The target is Protein ren, from Enterobacteriaceae.

Target sequence: MSAKTMKGKQAILRYLETHKTFTAKDVATECGMTINCITKNALDLERARKIVLVSKVWRTVTYRLATPEEQDGTGAQLH

Starting nanobody, numbered sequentially along the chain: DVQLQASGGGSVQAGGSLRLSCVASQNPGLQGLAGWYRQVPGSQRERVALIIAGITDYAGSVEGRFTISRDNAKNSIYLQMNNLKPEDSAVYYCRARNYDEYWGQGTQVTVSS

Here is the predicted structure of the unmutated complex.
């Protein structure tokens, strides 16, 4: 549903207002949404080139905001 | 290093409009997290509007009246402020954060009743 999807993306963006990186667990814990909801929204943002993977440790994926080059598709990044 | 220049403040009557501008000195200064904050003397700086990757978020007190936008070609963000109220009077600051955090110097908005 678009309203829930916007809330999840907004939760990620509010978290990034005060943090340089995020995991789905961190955002979910702070905003009270489920980890699955945040994970789905993070995947949407990544597919749209708005965030990029920083690291994957065990099953935890850490993201940051994409640079302008990454948003434009000029870098060899995950897409 | 990125420098932010905010402008467009001034004095208006209640119900009026102003458009604030913030230009970054170099790319990619405003293409990450960007936003507008405001502060009244003696209070903490409060978030007014954010824009990140085309997604916007507003403080409840300004939703429906203010609009944040970004022009990447001009390396600028804007805040269109409509139906201004006396409680909107403040110094308005633009902020950018990609890896490091940058703030503009602020522009005064004064709304008379």
């Amino acid at each position: 549903m678009s309203a829930k999807t916007m809330k999840g993306k907004q939760a990620i963006l509010r978290y990034l207002e005060t943090h340089k990186t995020f995991t789905a667990k961190d955002v979910a814990t702070e905003c009270g949404m489920t980890i699955n909801c945040i994970t789905k929204n993070a995947l949407d943002l990544e597919r749209a080139r708005k965030i990029v993977l920083v690291s994957k440790v065990w099953r935890t994926v850490t993201y940051r905001l994409a640079t302008p080059e990454e948003q434009d598709g000029t870098g060899a990044q995950l897409h | 290093d990125v420098q932010l220049q905010a402008s467009g403040g001034g004095s208006v009557q209640a119900g009026g409009s102003l458009r604030l501008s913030c230009v970054a000195s170099q790319n990619p200064g405003l293409q990450g997290l960007a936003g507008w904050y405001r502060q009244v003397p003696g209070s903490q700086r409060e978030r007014v509007a954010l824009i990140i990757a085309g997604i916007t978020d507003y403080a409840g007190s300004v939703e429906g009246r203010f609009t944040i936008s970004r022009d990447n070609a001009k390396n600028s963000i804007y805040l269109q402020m409509n139906n201004l109220k006396p409680e909107d009077s403040a110094v308005y600051y633009c902020r950018a954060r990609n890896y490091d955090e940058y703030w503009g110097q602020g522009t005064q908005v004064t709304v008379s009743s």

All structures and binding outcomes here are computed predictions, and none has been tested by experiment.

The first candidate makes the substitutions P28->W in CDR1 and L50->H in CDR2, and predicted binding is reduced relative to the starting design. There, P28 rests against target P68 and L50 against target E17. The candidate cannot be placed reliably on the target, so neither the bulky tryptophan nor the polar histidine can be singled out. The starting design remains the current lead.

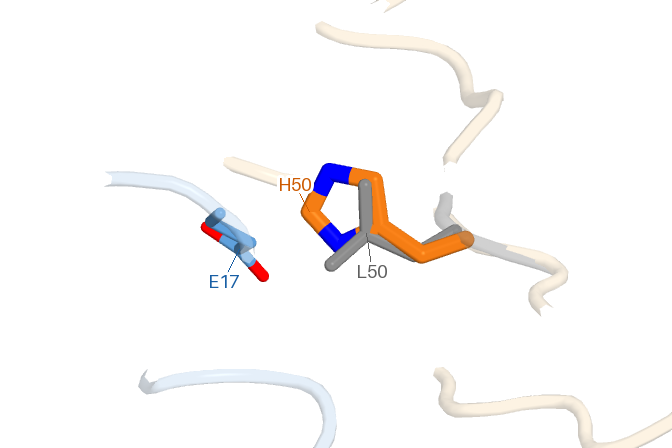
L50->H beside target E17, with the old side chain in gray, the new one in orange and target residues in blue. Only one of the repeated predictions is pictured each time, with dashes for its possible hydrogen bonds; the text follows the consensus of the predictions, so the two can differ.

With R95->K and R97->Q, both in CDR3, predicted binding is essentially unchanged. Lysine keeps the salt bridge that R95 makes with target E17 but loses the hydrogen bond to its backbone. R97 donates hydrogen bonds to the backbone of target L16, E17 and H19, whereas glutamine keeps only the bond to L16 and lies against E17. The arginine at 97 therefore seems dispensable, though neither substitution is adopted.

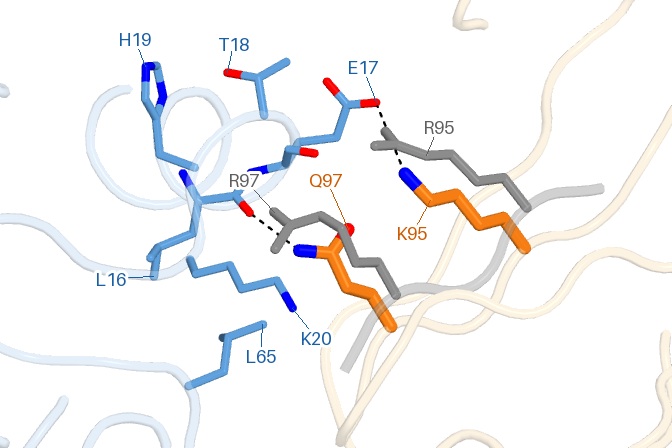
R97->Q and R95->K near target L16, E17, H19 and K20.

Combining L50->R with R95->H reduces predicted binding. Both original residues meet target E17, the leucine through close contact and the arginine through a salt bridge and a backbone hydrogen bond. No dependable binding mode emerges. Histidine, short and mostly uncharged, may be a poor stand-in at 95, and an arginine at 50 evidently does not compensate.

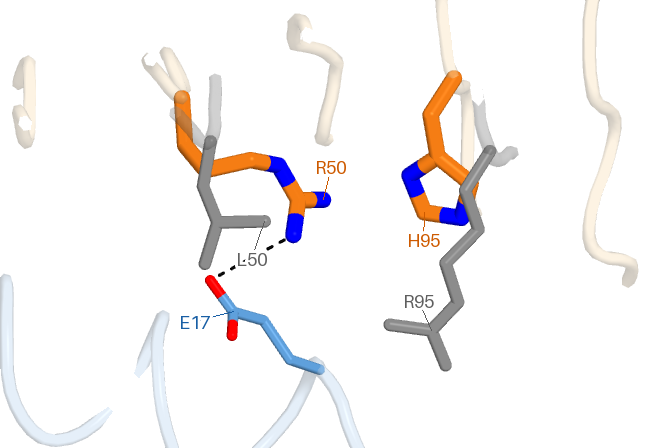
L50->R and R95->H beside target E17.

The CDR2 pair I55->M and D57->W also reduces predicted binding. In the current lead, I55 sits against target K9 and L13, and D57 forms a salt bridge with target R14. Tryptophan cannot supply that charge pairing, which is a plausible cost, but the modelled complex is too uncertain to show what either new residue does.

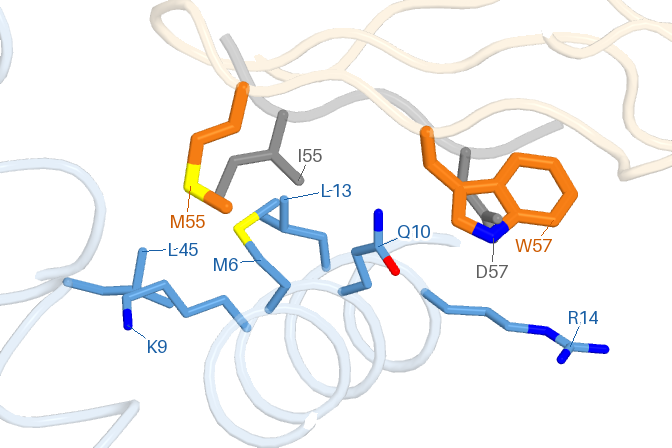
I55->M and D57->W among target K9, Q10, L13 and R14.

For G32->R in CDR1 together with L50->R, predicted binding is reduced. G32 has no consistent partner on the target, while L50 contacts target E17. The new placement is unresolved. An arginine near a glutamate might seem attractive, but target R14 is also close and binder R47 and R95 already pair with E17, so further positive charge may be unwelcome.

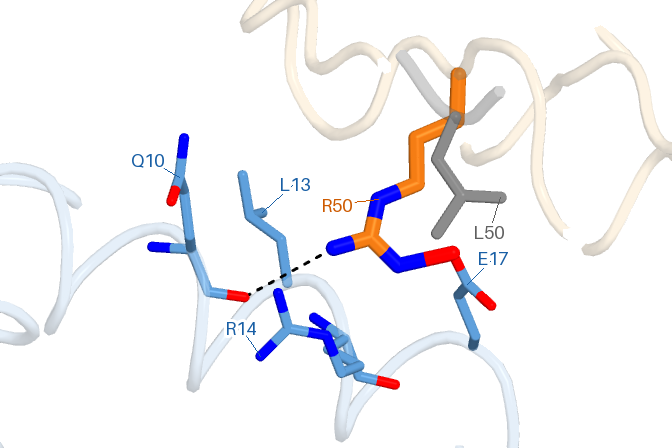
L50->R with target Q10, L13, R14 and E17.

L33->N in CDR1 and I55->L in CDR2 together reduce predicted binding. L33 originally touches target E17, and I55 touches target K9 and L13. With no trustworthy arrangement to inspect, the cause is open, although asparagine is the greater chemical departure and brings a polar amide where there was only hydrocarbon.

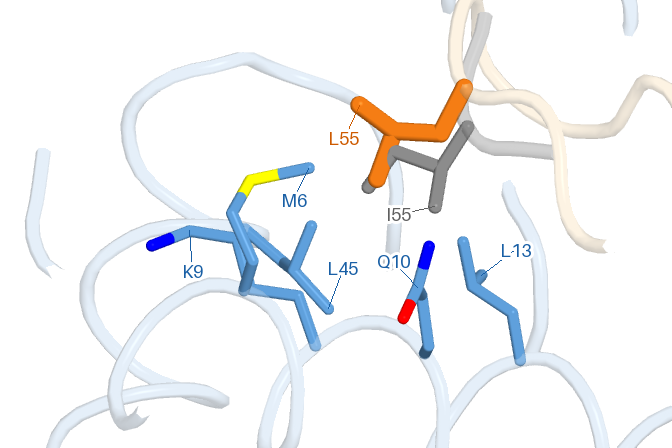
I55->L with target M6, K9, Q10, L13 and L45.

Predicted binding is reduced when L33->D is paired with Y99->E in CDR3, and again no settled complex results. The aspartate replaces a leucine that adjoins target E17, so it may be repelled, and it would poorly suit the nearby target leucines. Y99 bonds to target K20 through its backbone, an interaction that needs no acidic side chain.

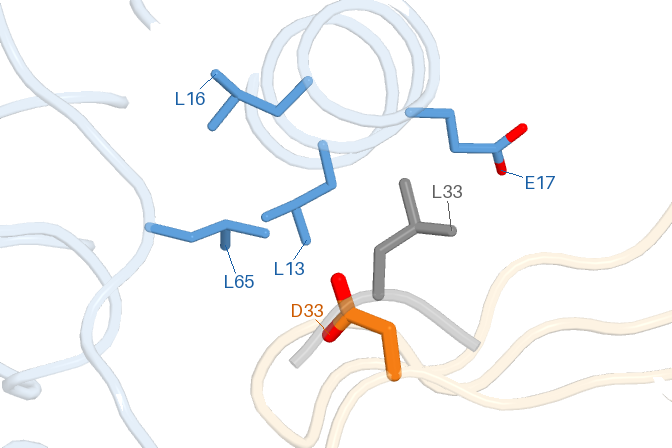
L33->D near target L13, L16, E17 and L65.

The next candidate carries A53->G in CDR2 and R97->L in CDR3, and predicted binding is greatly improved. A53 lies against target K50, which the glycine only grazes. L97 exchanges the arginine's backbone hydrogen bonds for nonpolar contact with target L65. Binder L33 shifts from target E17 onto L13 and L65, and framework R47 fits more closely against E17, while I52 leaves L65 and R95 loses its salt bridge.

The gain plausibly comes from gathering leucines over a hydrophobic patch of the target, although the two substitutions cannot be credited separately. This candidate becomes the current lead.

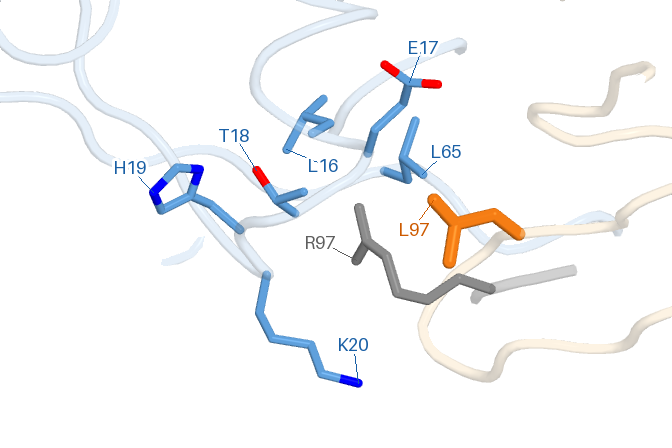
R97->L with target L16, E17, H19, K20 and L65.

Introducing G53->P and R95->S into this lead reduces predicted binding sharply. G53 only brushes target K50, and R95 still bonds to the backbone of target E17. The candidate has no well-defined position on the target. Serine is probably too short to preserve that bond, and proline restricts a backbone that glycine leaves flexible.

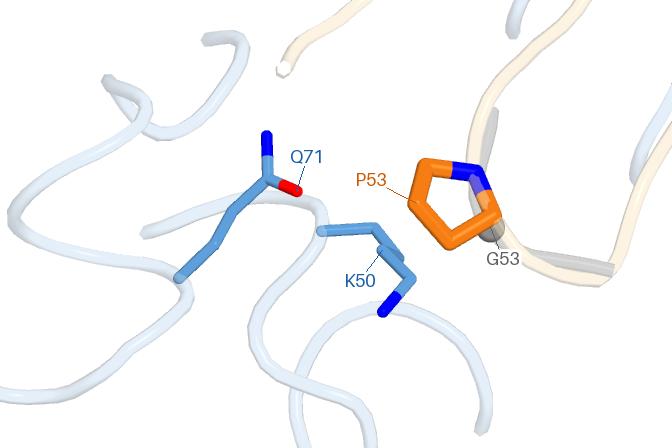
G53->P near target K50 and Q71.

A large reduction in predicted binding likewise follows G53->M with R95->L. Leucine has no side-chain donor for the backbone of target E17, and methionine adds bulk beside target K50. The binding mode is again uncertain. Only lysine has so far been tolerated in place of R95, which suggests a need for a long, basic residue, though each replacement comes with a second substitution.

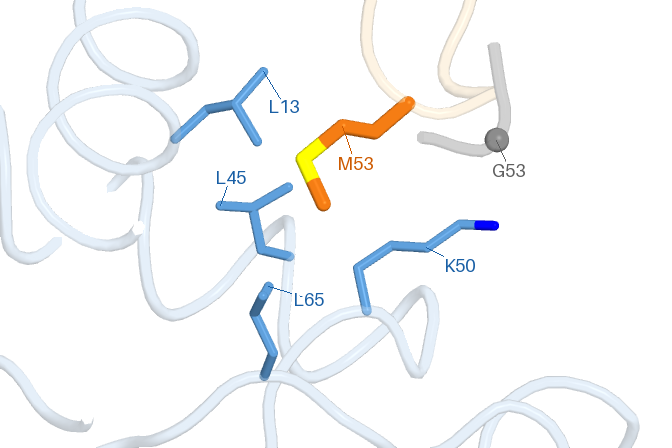
G53->M with target L13, L45, K50 and L65.

With D57->Y and Y99->F, predicted binding is strongly reduced. Y57 touches target Q10 and R14 as the aspartate does, but the salt bridge to R14 is gone, as is the backbone hydrogen bond from binder Y58 to that residue. F99 retains the tyrosine's contact with target T67 and adds R64. The lost polar interactions are the likelier explanation, since the aromatic contact at 99 survives.

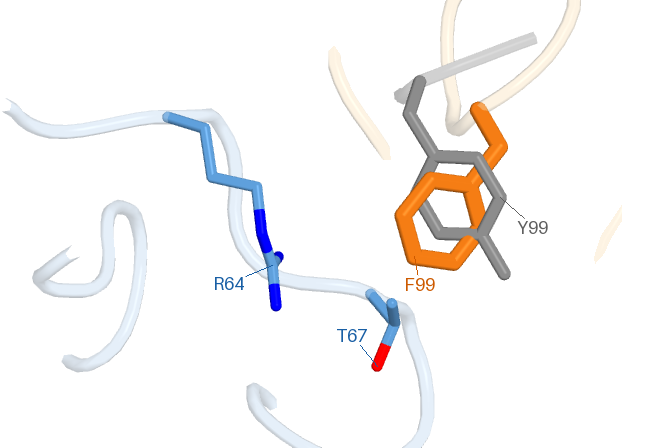
Y99->F beside target R64 and T67.

L33->M and the CDR2 substitution Y58->L give reduced predicted binding. Methionine covers target L13 and L65 just as leucine does, but L58 hardly reaches target R14, to which Y58 makes a backbone hydrogen bond. Binder I52 and N98 gain contacts with target Q71 and A66, respectively. These apparently fail to offset the loss of hydrogen bonds from Q31 to target Q71 and from R95 to target E17, and of the contact between Y99 and target T67.

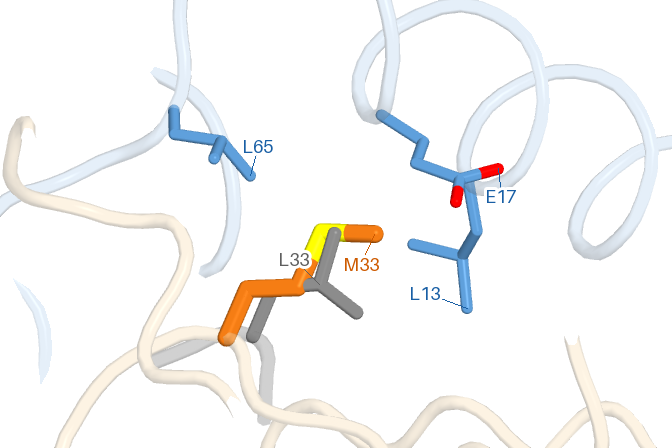
L33->M with target L13, E17 and L65.

Pairing Q31->G in CDR1 with I55->V greatly reduces predicted binding. Glycine keeps the backbone hydrogen bond to target Q71 but has no side chain to lay against target P68. Valine preserves the isoleucine's contacts with target K9 and L13. Elsewhere, binder L33 gains target L16 and L50 loses target E17. The contacts point more toward the missing glutamine than toward the valine, though they cannot prove it.

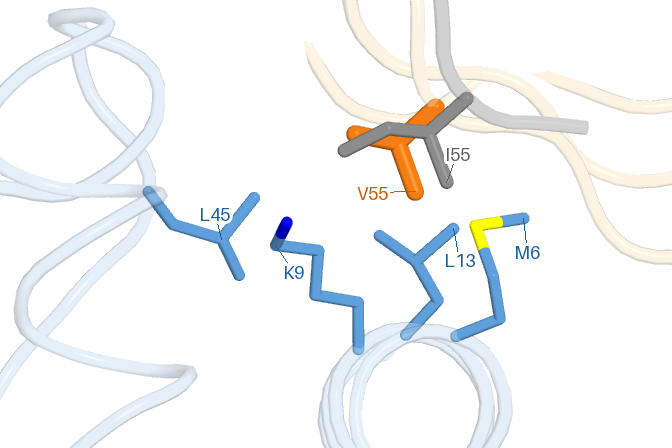
I55->V with target M6, K9, L13 and L45.

The adjacent substitutions I52->T and G53->P reduce predicted binding by a wide margin. I52 spans target L13 and K50, whereas threonine meets L13 and L65, and the proline now touches target Q71. Binder R95 regains its salt bridge with target E17, but the contacts of Q31, L33 and R47 with target Q71, L65 and E17, respectively, are weakened or lost. A polar group on the leucine patch and a stiffer loop could both contribute.

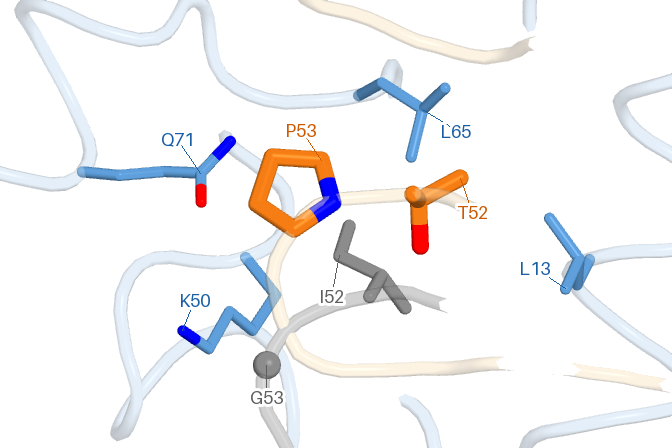
I52->T and G53->P with target L13, K50, L65 and Q71.

P28->N with I52->L improves predicted binding. Each new residue keeps its predecessor's partners, N28 against target P68 and L52 against target L13 and K50. Binder L33 extends to target L16 and I55 to target M1, while Y58 loses its backbone bond to target R14. Better-fitting nonpolar surfaces may be responsible, but the contacts do not show which substitution matters. Both are carried into the new current lead.

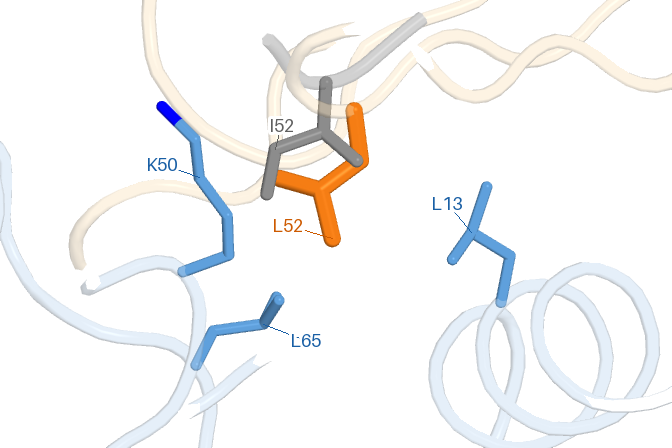
I52->L with target L13, K50 and L65.

Adding G54->D and I55->V in CDR2 improves predicted binding, and this candidate takes over as the current lead. G54 has no regular target contact, and the aspartate only skims target M1. Valine keeps target K9 and L13 but gives up the isoleucine's reach to M1 and M6. These contacts do not explain the gain. They do suggest that valine is adequate here, and that the earlier loss with I55->V owed more to Q31->G or to the surrounding sequence.

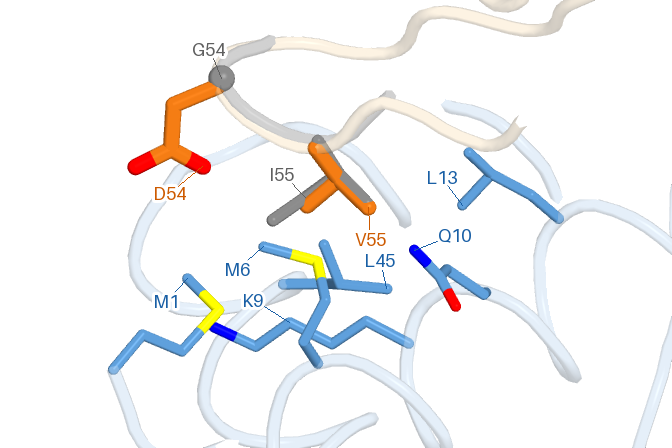
I55->V and G54->D with target M1, M6, K9 and L13.

Under T56->Y and D57->E, both in CDR2, predicted binding is reduced. Y56 retains the backbone hydrogen bond to target Q10. E57 keeps the contact with Q10 and the salt bridge to target R14, and lies more closely along the arginine. Binder V55 picks up target M6, but Y99 loses its contact with target P68 and its hydrogen bond to E69. The larger side chains may shift the nanobody enough to loosen CDR3.

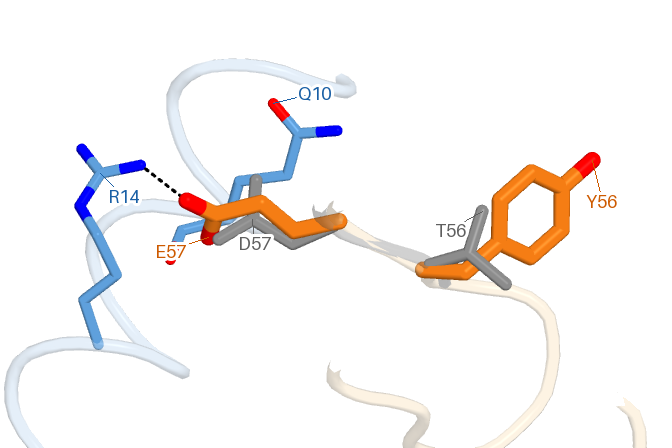
D57->E and T56->Y beside target Q10 and R14.

L52->W and V55->Y together reduce predicted binding severely. Tryptophan keeps the leucine's partners, target L13, K50 and L65, and adds I12, L45 and I51. Tyrosine retains target K9 but trades L13 for M6 and L45. Although binder D57 gains a hydrogen bond to target Q10, contacts are lost between Q31 and target Q71, L33 and target L16, and Y37 and target E17. The large rings may fill their own sites at the expense of the wider fit, and the current lead stands.

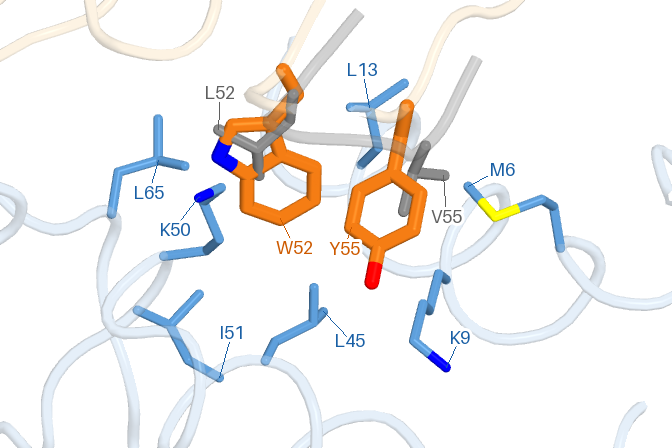
L52->W and V55->Y with target M6, K9, L13, L45, K50 and L65.

The best design overall thus carries P28->N, I52->L, A53->G, G54->D, I55->V and R97->L. Its predicted binding is greatly improved over the start, and its interface is modelled with confidence.

Final sequence: DVQLQASGGGSVQAGGSLRLSCVASQNNGLQGLAGWYRQVPGSQRERVALILGDVTDYAGSVEGRFTISRDNAKNSIYLQMNNLKPEDSAVYYCRALNYDEYWGQGTQVTVSS

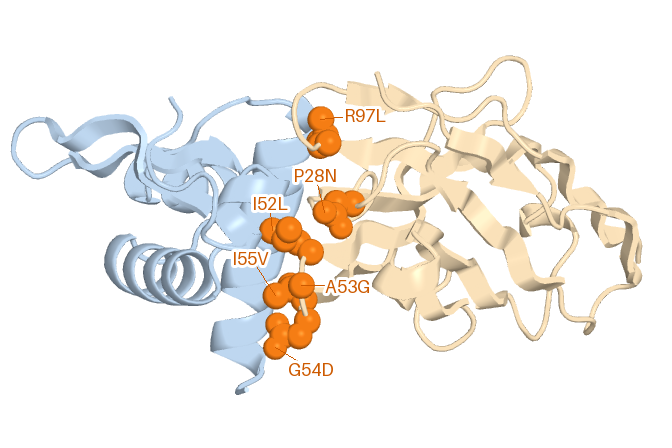
The whole final complex, with the target in pale blue, the binder in pale orange and the side chains that differ from the start as orange spheres.

For this target, the predictions favor medium-sized aliphatic residues over the patch formed by target L13, L16 and L65, supplied by binder L33, L50, L52 and V55. Leucine at 97 and glycine at 53 accompany the largest gain, although neither is a prominent contact in the final complex. Around this patch, target E17 is met by binder Y37, R47 and a long basic residue at 95. Target R14 pairs with a short acid at 57, and target Q10 bonds to the backbone at 56. The target stretch from T67 to D72 suits side chains that offer both surface contact and hydrogen bonds, as binder Q31 and Y99 do, with N28 and N98 resting on target P68.

The predictions disfavor polar or charged residues at binder positions 33, 50 and 52, proline or methionine at 53, large aromatic rings at 52 and 55 through 57, and removal of the glutamine at 31 or the charges at 57 and 95. Because every candidate changes two residues, these preferences are inferences, but together they favor a compact hydrophobic center that leaves the surrounding polar contacts in place.